The binder, a nanobody, covers a patch of a ComEA family DNA-binding protein made mostly of loops, where a proline and two threonines lie among polar and charged side chains.

Target sequence: MNDNSSTLSASKRSRLWTIALLALTWMLLAQPVMAEEQLSIEPININEASVELLAELPGIGPGKAQAIVEDRQANGPFTTIEDLTRVKGIGDATVARLKDEISLR

Starting nanobody: QVQLQESGGGLVQPGGSLRLSCAASGFVDSIYAQYWVRQAPGEGREWVSVIFVDSSGTYYADSVKGRFTIARDNVKNTLYLLMDSLKSDDTAVYYCAAVVDDPETPRYVTHWGQGTQVTVSS

Predicted complex (target, then binder):
């Protein structure tokens, strides 16, 4: 009988804190994920991106973007990020600026 | 550090099919992309197909798209090229290549096989 009475008294307070913790957790989990997916900066896939999209990259204008597309069609997809240097006008310094802005796949 | 051995070339009639294999040995865990290149007599090398090992990304040259299929067995570390609807223009030496992270340098290195002859002739 003592266990039952003690459990009910502690259970009442424990339930209030448990409900509060669950509600707080639910509010955190129900954050803008429902309204907006947490979208990290997506790298531009240099093997698939259009000339227009490539031209938005730092140091890549319309001329270099066109050269990238022509090169990958003639010589195949880039298999490393460093392969970009095979494109005229793209050197190691430009590749270093692009590393976090591009992907191969 | 990576060795590549092509096989499966031969003589085939137009419209026929052929499967090329490329067995990789040595430092195979560092391979992250492989590809096929071909060279017809008197011509430069032409890329054929690329596959990325750590993703499902595959790419084909327009001249082979819809006729050739690249695949890789990651357990056997063997690259395949399934060639259907073969044409005389497909006659070439086919080379397998692997792009690997060289432990001696921070840069990627491409390793090449010896090549296998494919001849499409009636």
């Amino acid at each position: 009988m003592n266990d039952n009475s003690s459990t009910l008294s502690a259970s009442k307070r424990s339930r209030l804190w448990t409900i509060a913790l669950l509600a707080l957790t639910w509010m955190l989990l129900a954050q803008p994920v429902m309204a907006e997916e947490q979208l990290s900066i997506e790298p531009i896939n240099i093997n698939e991106a259009s000339v227009e999209l490539l031209a938005e990259l730092p140091g890549i204008g319309p001329g270099k973007a066109q050269a990238i597309v022509e090169d990958r069609q003639a010589n195949g997809p880039f298999t490393t990020i460093e392969d970009l240097t095979r494109v005229k006008g793209i050197g190691d310094a430009t590749v270093a600026r692009l590393k976090d802005e591009i992907s191969l796949r | 550090q990576v060795q590549l051995q092509e096989s499966g070339g031969g003589l085939v009639q137009p419209g026929g099919s052929l499967r090329l294999s490329c067995a990789a040995s040595g430092f195979v865990d560092s391979i992250y992309a492989q590809y096929w290149v071909r060279q017809a007599p008197g011509e430069g090398r032409e890329w054929v197909s690329v596959i990325f090992v750590d993703s499902s990304g595959t790419y084909y040259a327009d001249s082979v798209k819809g006729r050739f299929t690249i695949a890789r067995d990651n357990v056997k570390n063997t690259l395949y090229l399934l060639m259907d609807s073969l044409k005389s223009d497909d006659t070439a030496v086919y080379y397998c290549a692997a792009v690997v992270d060289d432990p001696e340098t921070p840069r990627y290195v491409t390793h090449w096989g010896q090549g296998t002859q494919v001849t499409v002739s009636s």

Numbering is sequential along each chain rather than by an antibody scheme. At the start, the binder's framework residue Trp47 rests on target Asn75, Gly76 and Pro77, CDR2 supplies much of the remaining interface, and CDR3 reaches target Thr80. All structures and binding changes here are computational predictions, not observations. Each variant is compared with the parent sequence, the best design up to that point.

## V50F and V99Q

Binder Val50 in CDR2 packs against target Pro77, while Val99 in CDR3 grazes target Thr79 and Thr80. With V50F and V99Q, predicted affinity decreases. No reliable complex is modelled, so crowding by either larger side chain is only a possibility.

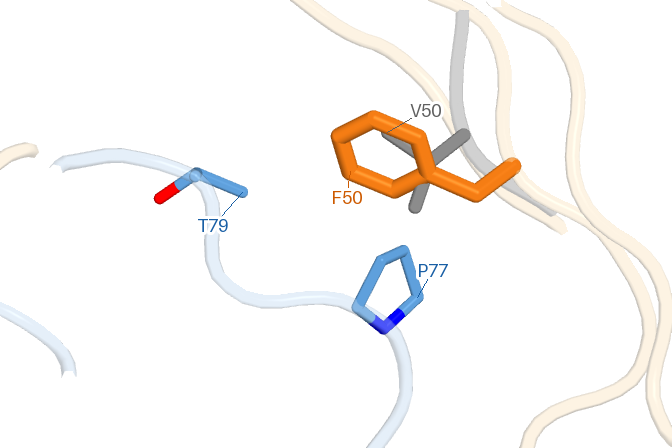
V50F beside target Pro77 and Thr79, with the old side chain gray, the new one orange and target residues blue. In every panel, a dashed line is a polar contact in that particular model; only those that persist from model to model count as bonds in the text.

## F52T

F52T removes a CDR2 ring that lies against target Thr79, Leu104 and Arg105. The variant is predicted to bind worse. Its placement is uncertain, but threonine is probably too small to span those residues.

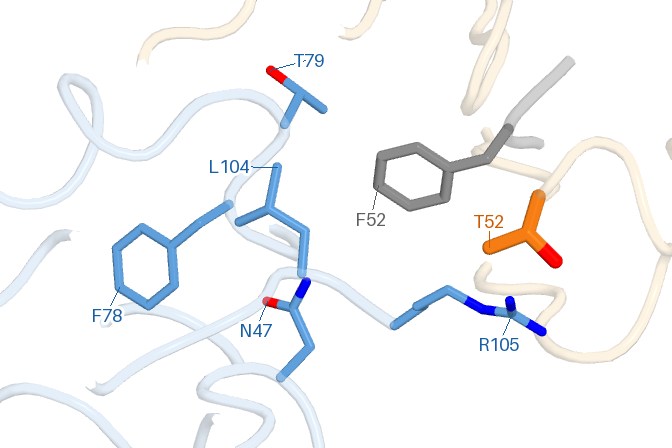
F52T with target Thr79, Leu104 and Arg105.

## Y59V

Binder Tyr59 in CDR2 contacts target Asn47, Glu48 and Pro77 and hydrogen-bonds to that glutamate. Y59V is predicted to impair binding. No dependable pose emerges, though valine would lack both the ring's reach and its hydroxyl.

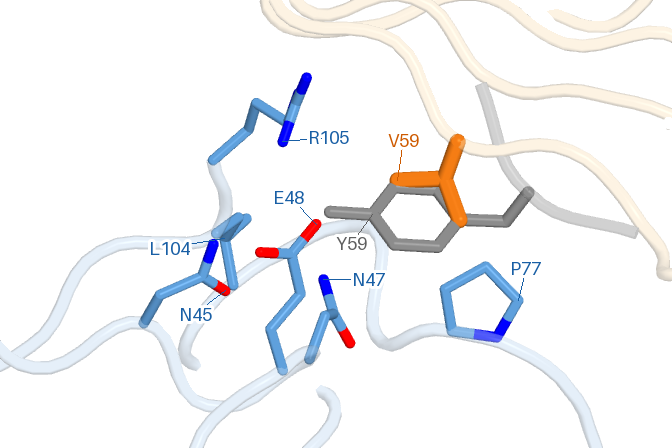
Y59V with target Asn47, Glu48 and Pro77.

## Y32D

Y32D replaces a CDR1 tyrosine that only brushes target Thr79 and Arg105. Predicted affinity increases, and the substitution enters the parent sequence. The aspartate makes only marginal contact with target Arg105, so the gain may reflect attraction between opposite charges more than packing.

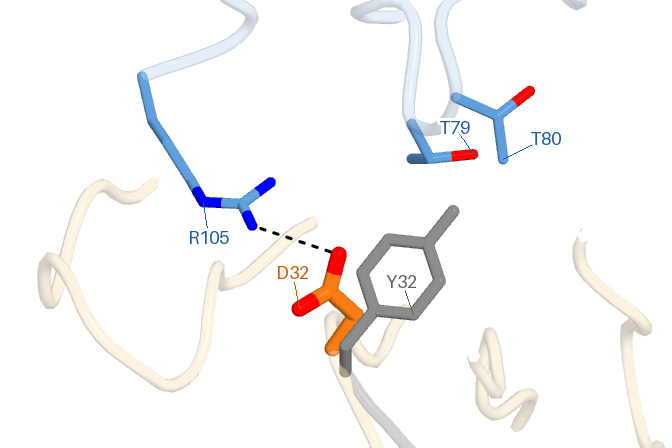
Y32D near target Thr79, Thr80 and Arg105.

## Y35I, V50I and S55I

Isoleucine replaces binder Tyr35, which skims target Thr79, along with Val50 and Ser55, which sit on target Pro77 and Arg105 respectively. Predicted binding is greatly reduced. Without a trustworthy structure, the loss cannot be traced to any one substitution.

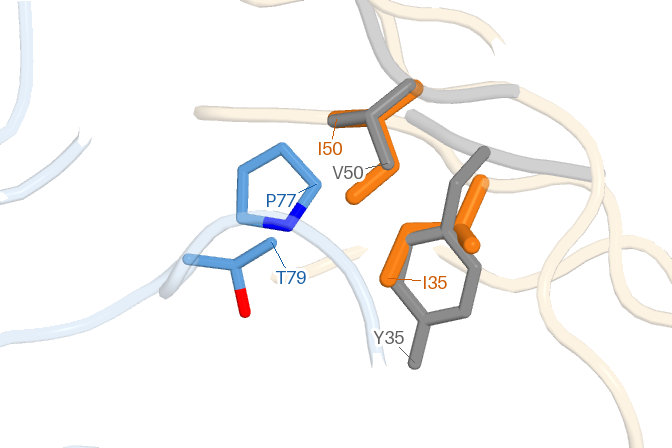
V50I and Y35I near target Pro77 and Thr79.

## F52E, Y59F and Y108F

These substitutions alter three binder aromatics: Phe52 on target Thr79, Leu104 and Arg105, Tyr59 bonded to target Glu48, and Tyr108 on target Thr80. The variant is predicted to bind far worse and cannot be placed confidently. A charge in place of a packing ring could be costly, as could either missing hydroxyl.

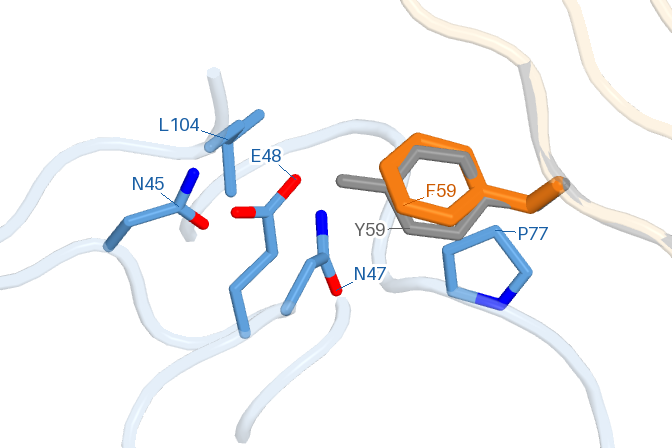
Y59F laid onto the parent's pose, near target Asn47, Glu48 and Pro77.

## D32H

D32H exchanges the binder aspartate at the fringe of target Arg105. Predicted binding is essentially unchanged, so the parent sequence keeps Asp32. The histidine hydrogen-bonds to the backbone of target Thr79, and binder Ala33 packs on that threonine. Binder Ser56 takes over from Ser55 against target Arg105, adding a hydrogen bond. These gains may merely offset the lost negative charge.

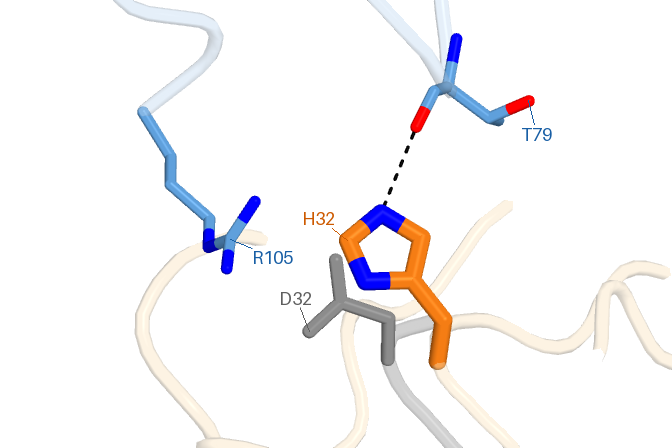
D32H with target Thr79 and Arg105.

## F52Y, D54L and V99Y

Binder Phe52 and Asp54 both lean on target Arg105, the aspartate forming a salt bridge, while Val99 lightly touches target Thr79 and Thr80. Together, F52Y, D54L and V99Y are predicted to impair binding severely. The geometry is unresolved. Leucine cannot keep the salt bridge, but either tyrosine might also fit poorly.

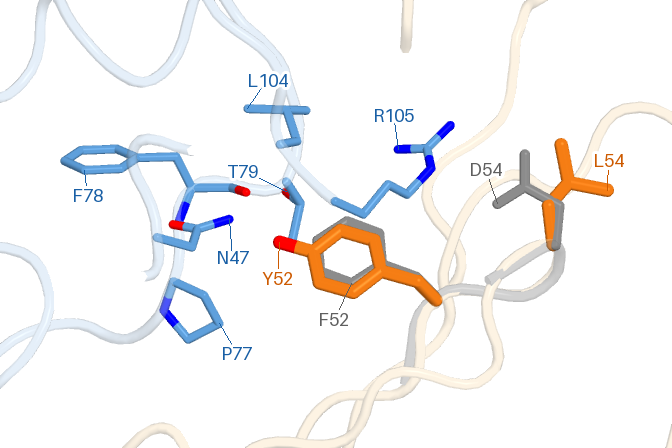
F52Y and D54L laid onto the parent's pose, near target Thr79, Leu104 and Arg105.

## V99N and Y108Q

V99N and Y108Q put amides into CDR3, where the valine grazes target Thr79 and Thr80 and the tyrosine covers the latter. Predicted affinity decreases sharply, with no convincing pose. Losing the ring over target Thr80 is a plausible cause, though it is not isolated.

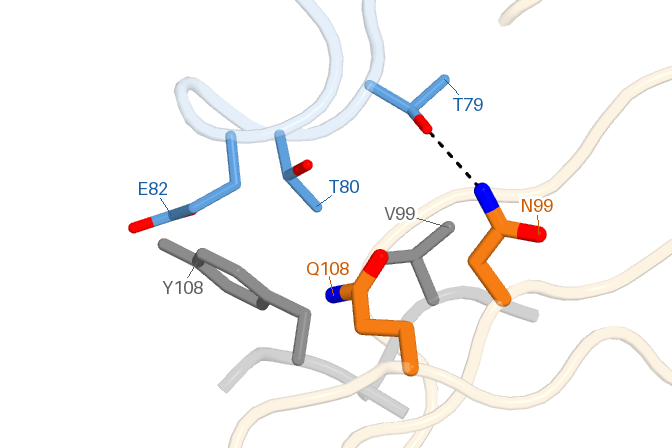
Y108Q and V99N near target Thr79, Thr80 and Glu82.

## Y59L

Y59L puts leucine in place of the tyrosine lying on target Asn47, Glu48 and Pro77. This variant is predicted to bind much worse. Its arrangement is uncertain, but hydrophobic bulk alone seems a poor substitute for a ring with a hydroxyl.

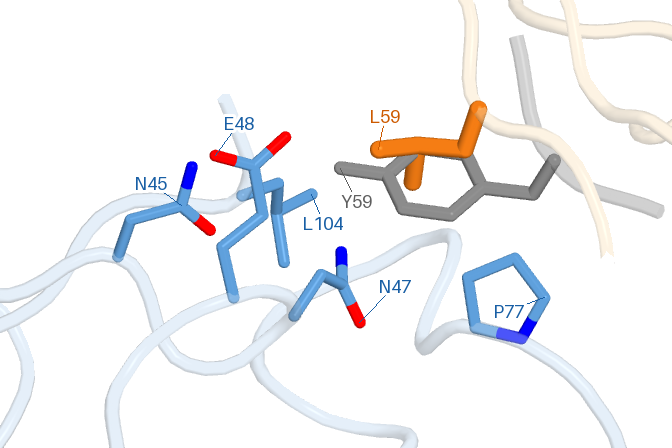
Y59L with target Asn47, Glu48 and Pro77.

## Y59L and P106R

Y59L again removes the hydrogen-bond partner of target Glu48, and P106R replaces a CDR3 proline that just reaches target Glu82. Predicted binding is strongly reduced, and no reliable complex results. Any attraction between the arginine and target Glu82 apparently cannot make up for the tyrosine.

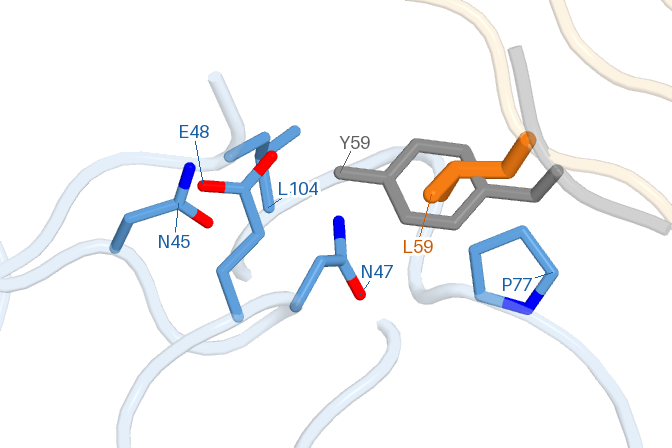
Y59L in the double variant, near target Asn47, Glu48 and Pro77.

## Q34M and S56G

Q34M in CDR1 and S56G in CDR2 change residues with no persistent target contact. Predicted affinity stays about level, and neither is kept. The new residues also stay clear of the target, and binder Ser55 loses its packing on target Arg105, seemingly at little cost.

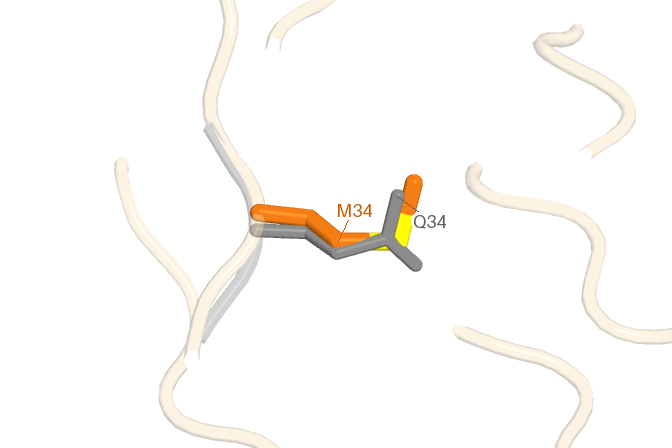
Q34M, with no target residue close enough to draw.

## G57V and T105L

Binder Gly57 in CDR2 and Thr105 in CDR3 have no steady hold on the target. G57V with T105L is predicted to improve binding greatly, and both join the parent sequence. Binder Val57 now packs against target Arg105 as Ser55 lets go, while binder Leu105 makes no lasting contact. Valine may supply a nonpolar surface for the arginine's long side chain, although neither substitution is tested alone.

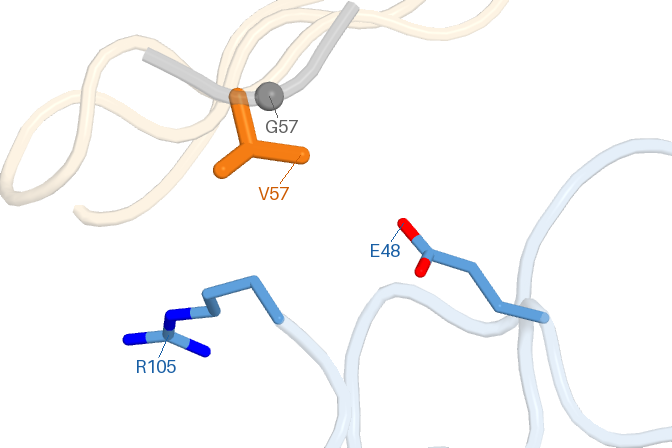
G57V with target Glu48 and Arg105.

## E104S

E104S removes a CDR3 charge that has no regular partner on the target. Predicted binding is about the same, and the parent sequence stands. The serine finds no partner either, which may explain the indifference.

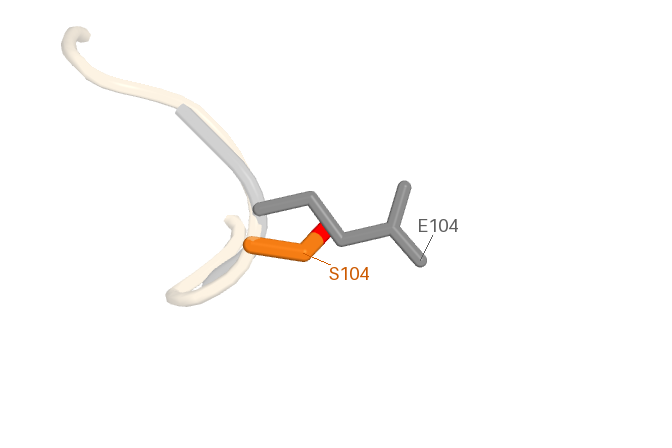
E104S, with no target residue within drawing range.

## F52I

F52I trades the ring on target Thr79, Leu104 and Arg105 for a branched hydrophobic side chain. Predicted affinity decreases steeply. No pose is dependable, but taken with F52T, this suggests that the site needs a broad, flat face.

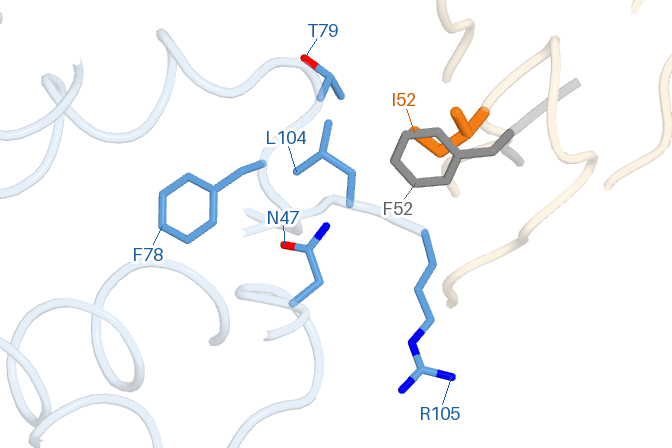
F52I with target Thr79, Leu104 and Arg105.

## Y59L with Val57 and Leu105 present

In the current parent sequence, Tyr59 still meets target Asn47, Glu48 and Pro77. Here Y59L is predicted to impair binding heavily. The modelled leucine retains target Asn47 and Pro77 but loses both packing and the hydrogen bond with Glu48, pointing to that glutamate as an important partner.

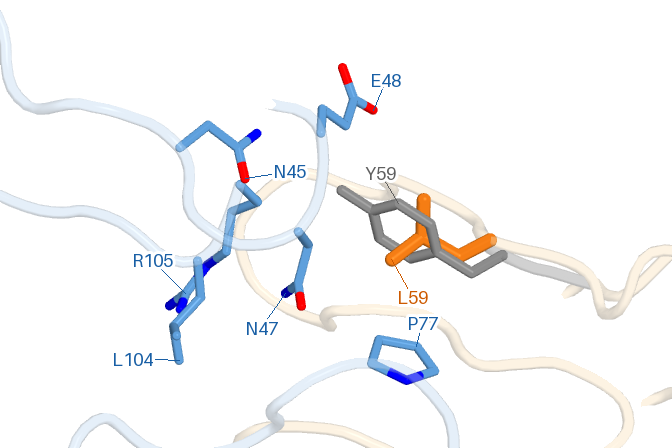
Y59L among target Asn47, Glu48 and Pro77.

## V57T, E104S and P106G

Binder Val57 rests on target Arg105, whereas binder Glu104 and Pro106 have no stable target contact in this parent. With V57T, E104S and P106G, predicted binding is improved, and all three are carried forward. Threonine, shaped like valine but more polar, stays on the arginine, and the other two remain off the target. The contacts do not explain the gain.

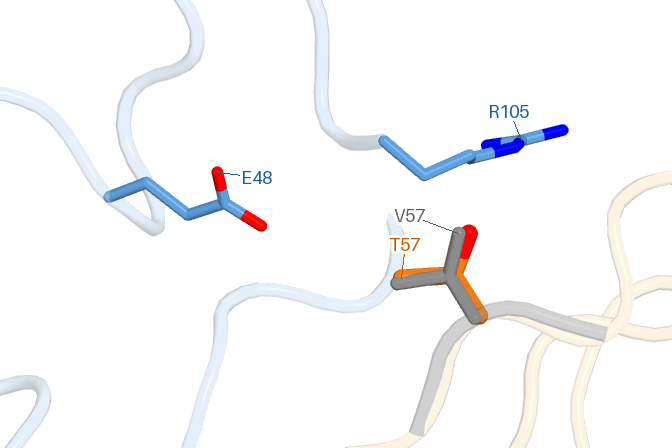
V57T with target Glu48 and Arg105.

## Y59V and Y108R

Y59V and Y108R replace two tyrosines, the first on target Asn47, Glu48 and Pro77, the second on target Thr80. The variant is predicted to bind far worse, and its position is unsettled. Y59V was already unfavorable alone, so the arginine's share is unknown.

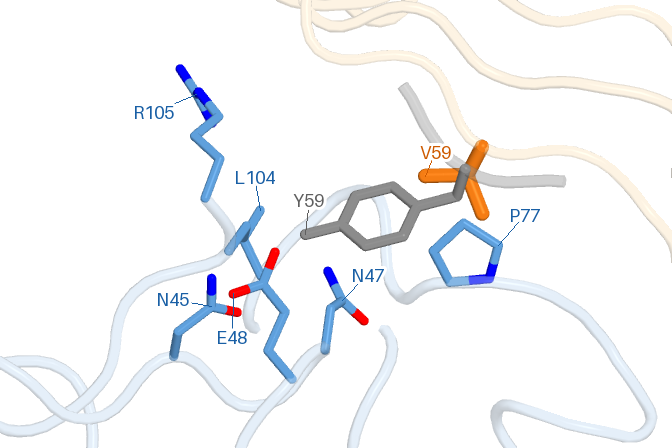
Y59V in the double variant, near target Asn47, Glu48 and Pro77.

## The resulting design

The best design overall carries Y32D, G57T, E104S, T105L and P106G, and is predicted to bind far better than the starting nanobody.

Final sequence: QVQLQESGGGLVQPGGSLRLSCAASGFVDSIDAQYWVRQAPGEGREWVSVIFVDSSTTYYADSVKGRFTIARDNVKNTLYLLMDSLKSDDTAVYYCAAVVDDPSLGRYVTHWGQGTQVTVSS

Its interface is modelled with confidence and includes a hydrogen bond from binder Trp47 to the backbone of target Gln73.

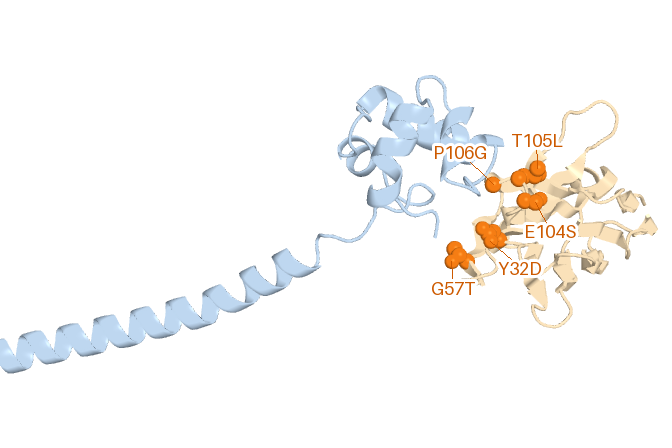
The final complex, with the target pale blue, the binder pale orange and side chains that differ from the start as orange spheres.

The predictions most clearly favor two aromatics in the binder's CDR2: Phe52 across target Thr79, Leu104 and Arg105, and Tyr59 on target Asn47 and Pro77 with a hydrogen bond to Glu48. Around target Arg105, the favored designs have a salt bridge from binder Asp54, a small branched residue (threonine or valine) at binder position 57, and aspartate at 32, where histidine does about as well.

Binder Trp47 and Val50 on target Pro77, and binder Tyr108 on target Thr80, complete the interface. The case for keeping them is less direct, since Trp47 is never varied and the other two, like Asp54, change only in combinations.

The predictions argue against smaller or aliphatic side chains at binder positions 52 and 59, and against replacing several contact residues at once. They leave more freedom at the rim, including binder positions 104 to 106.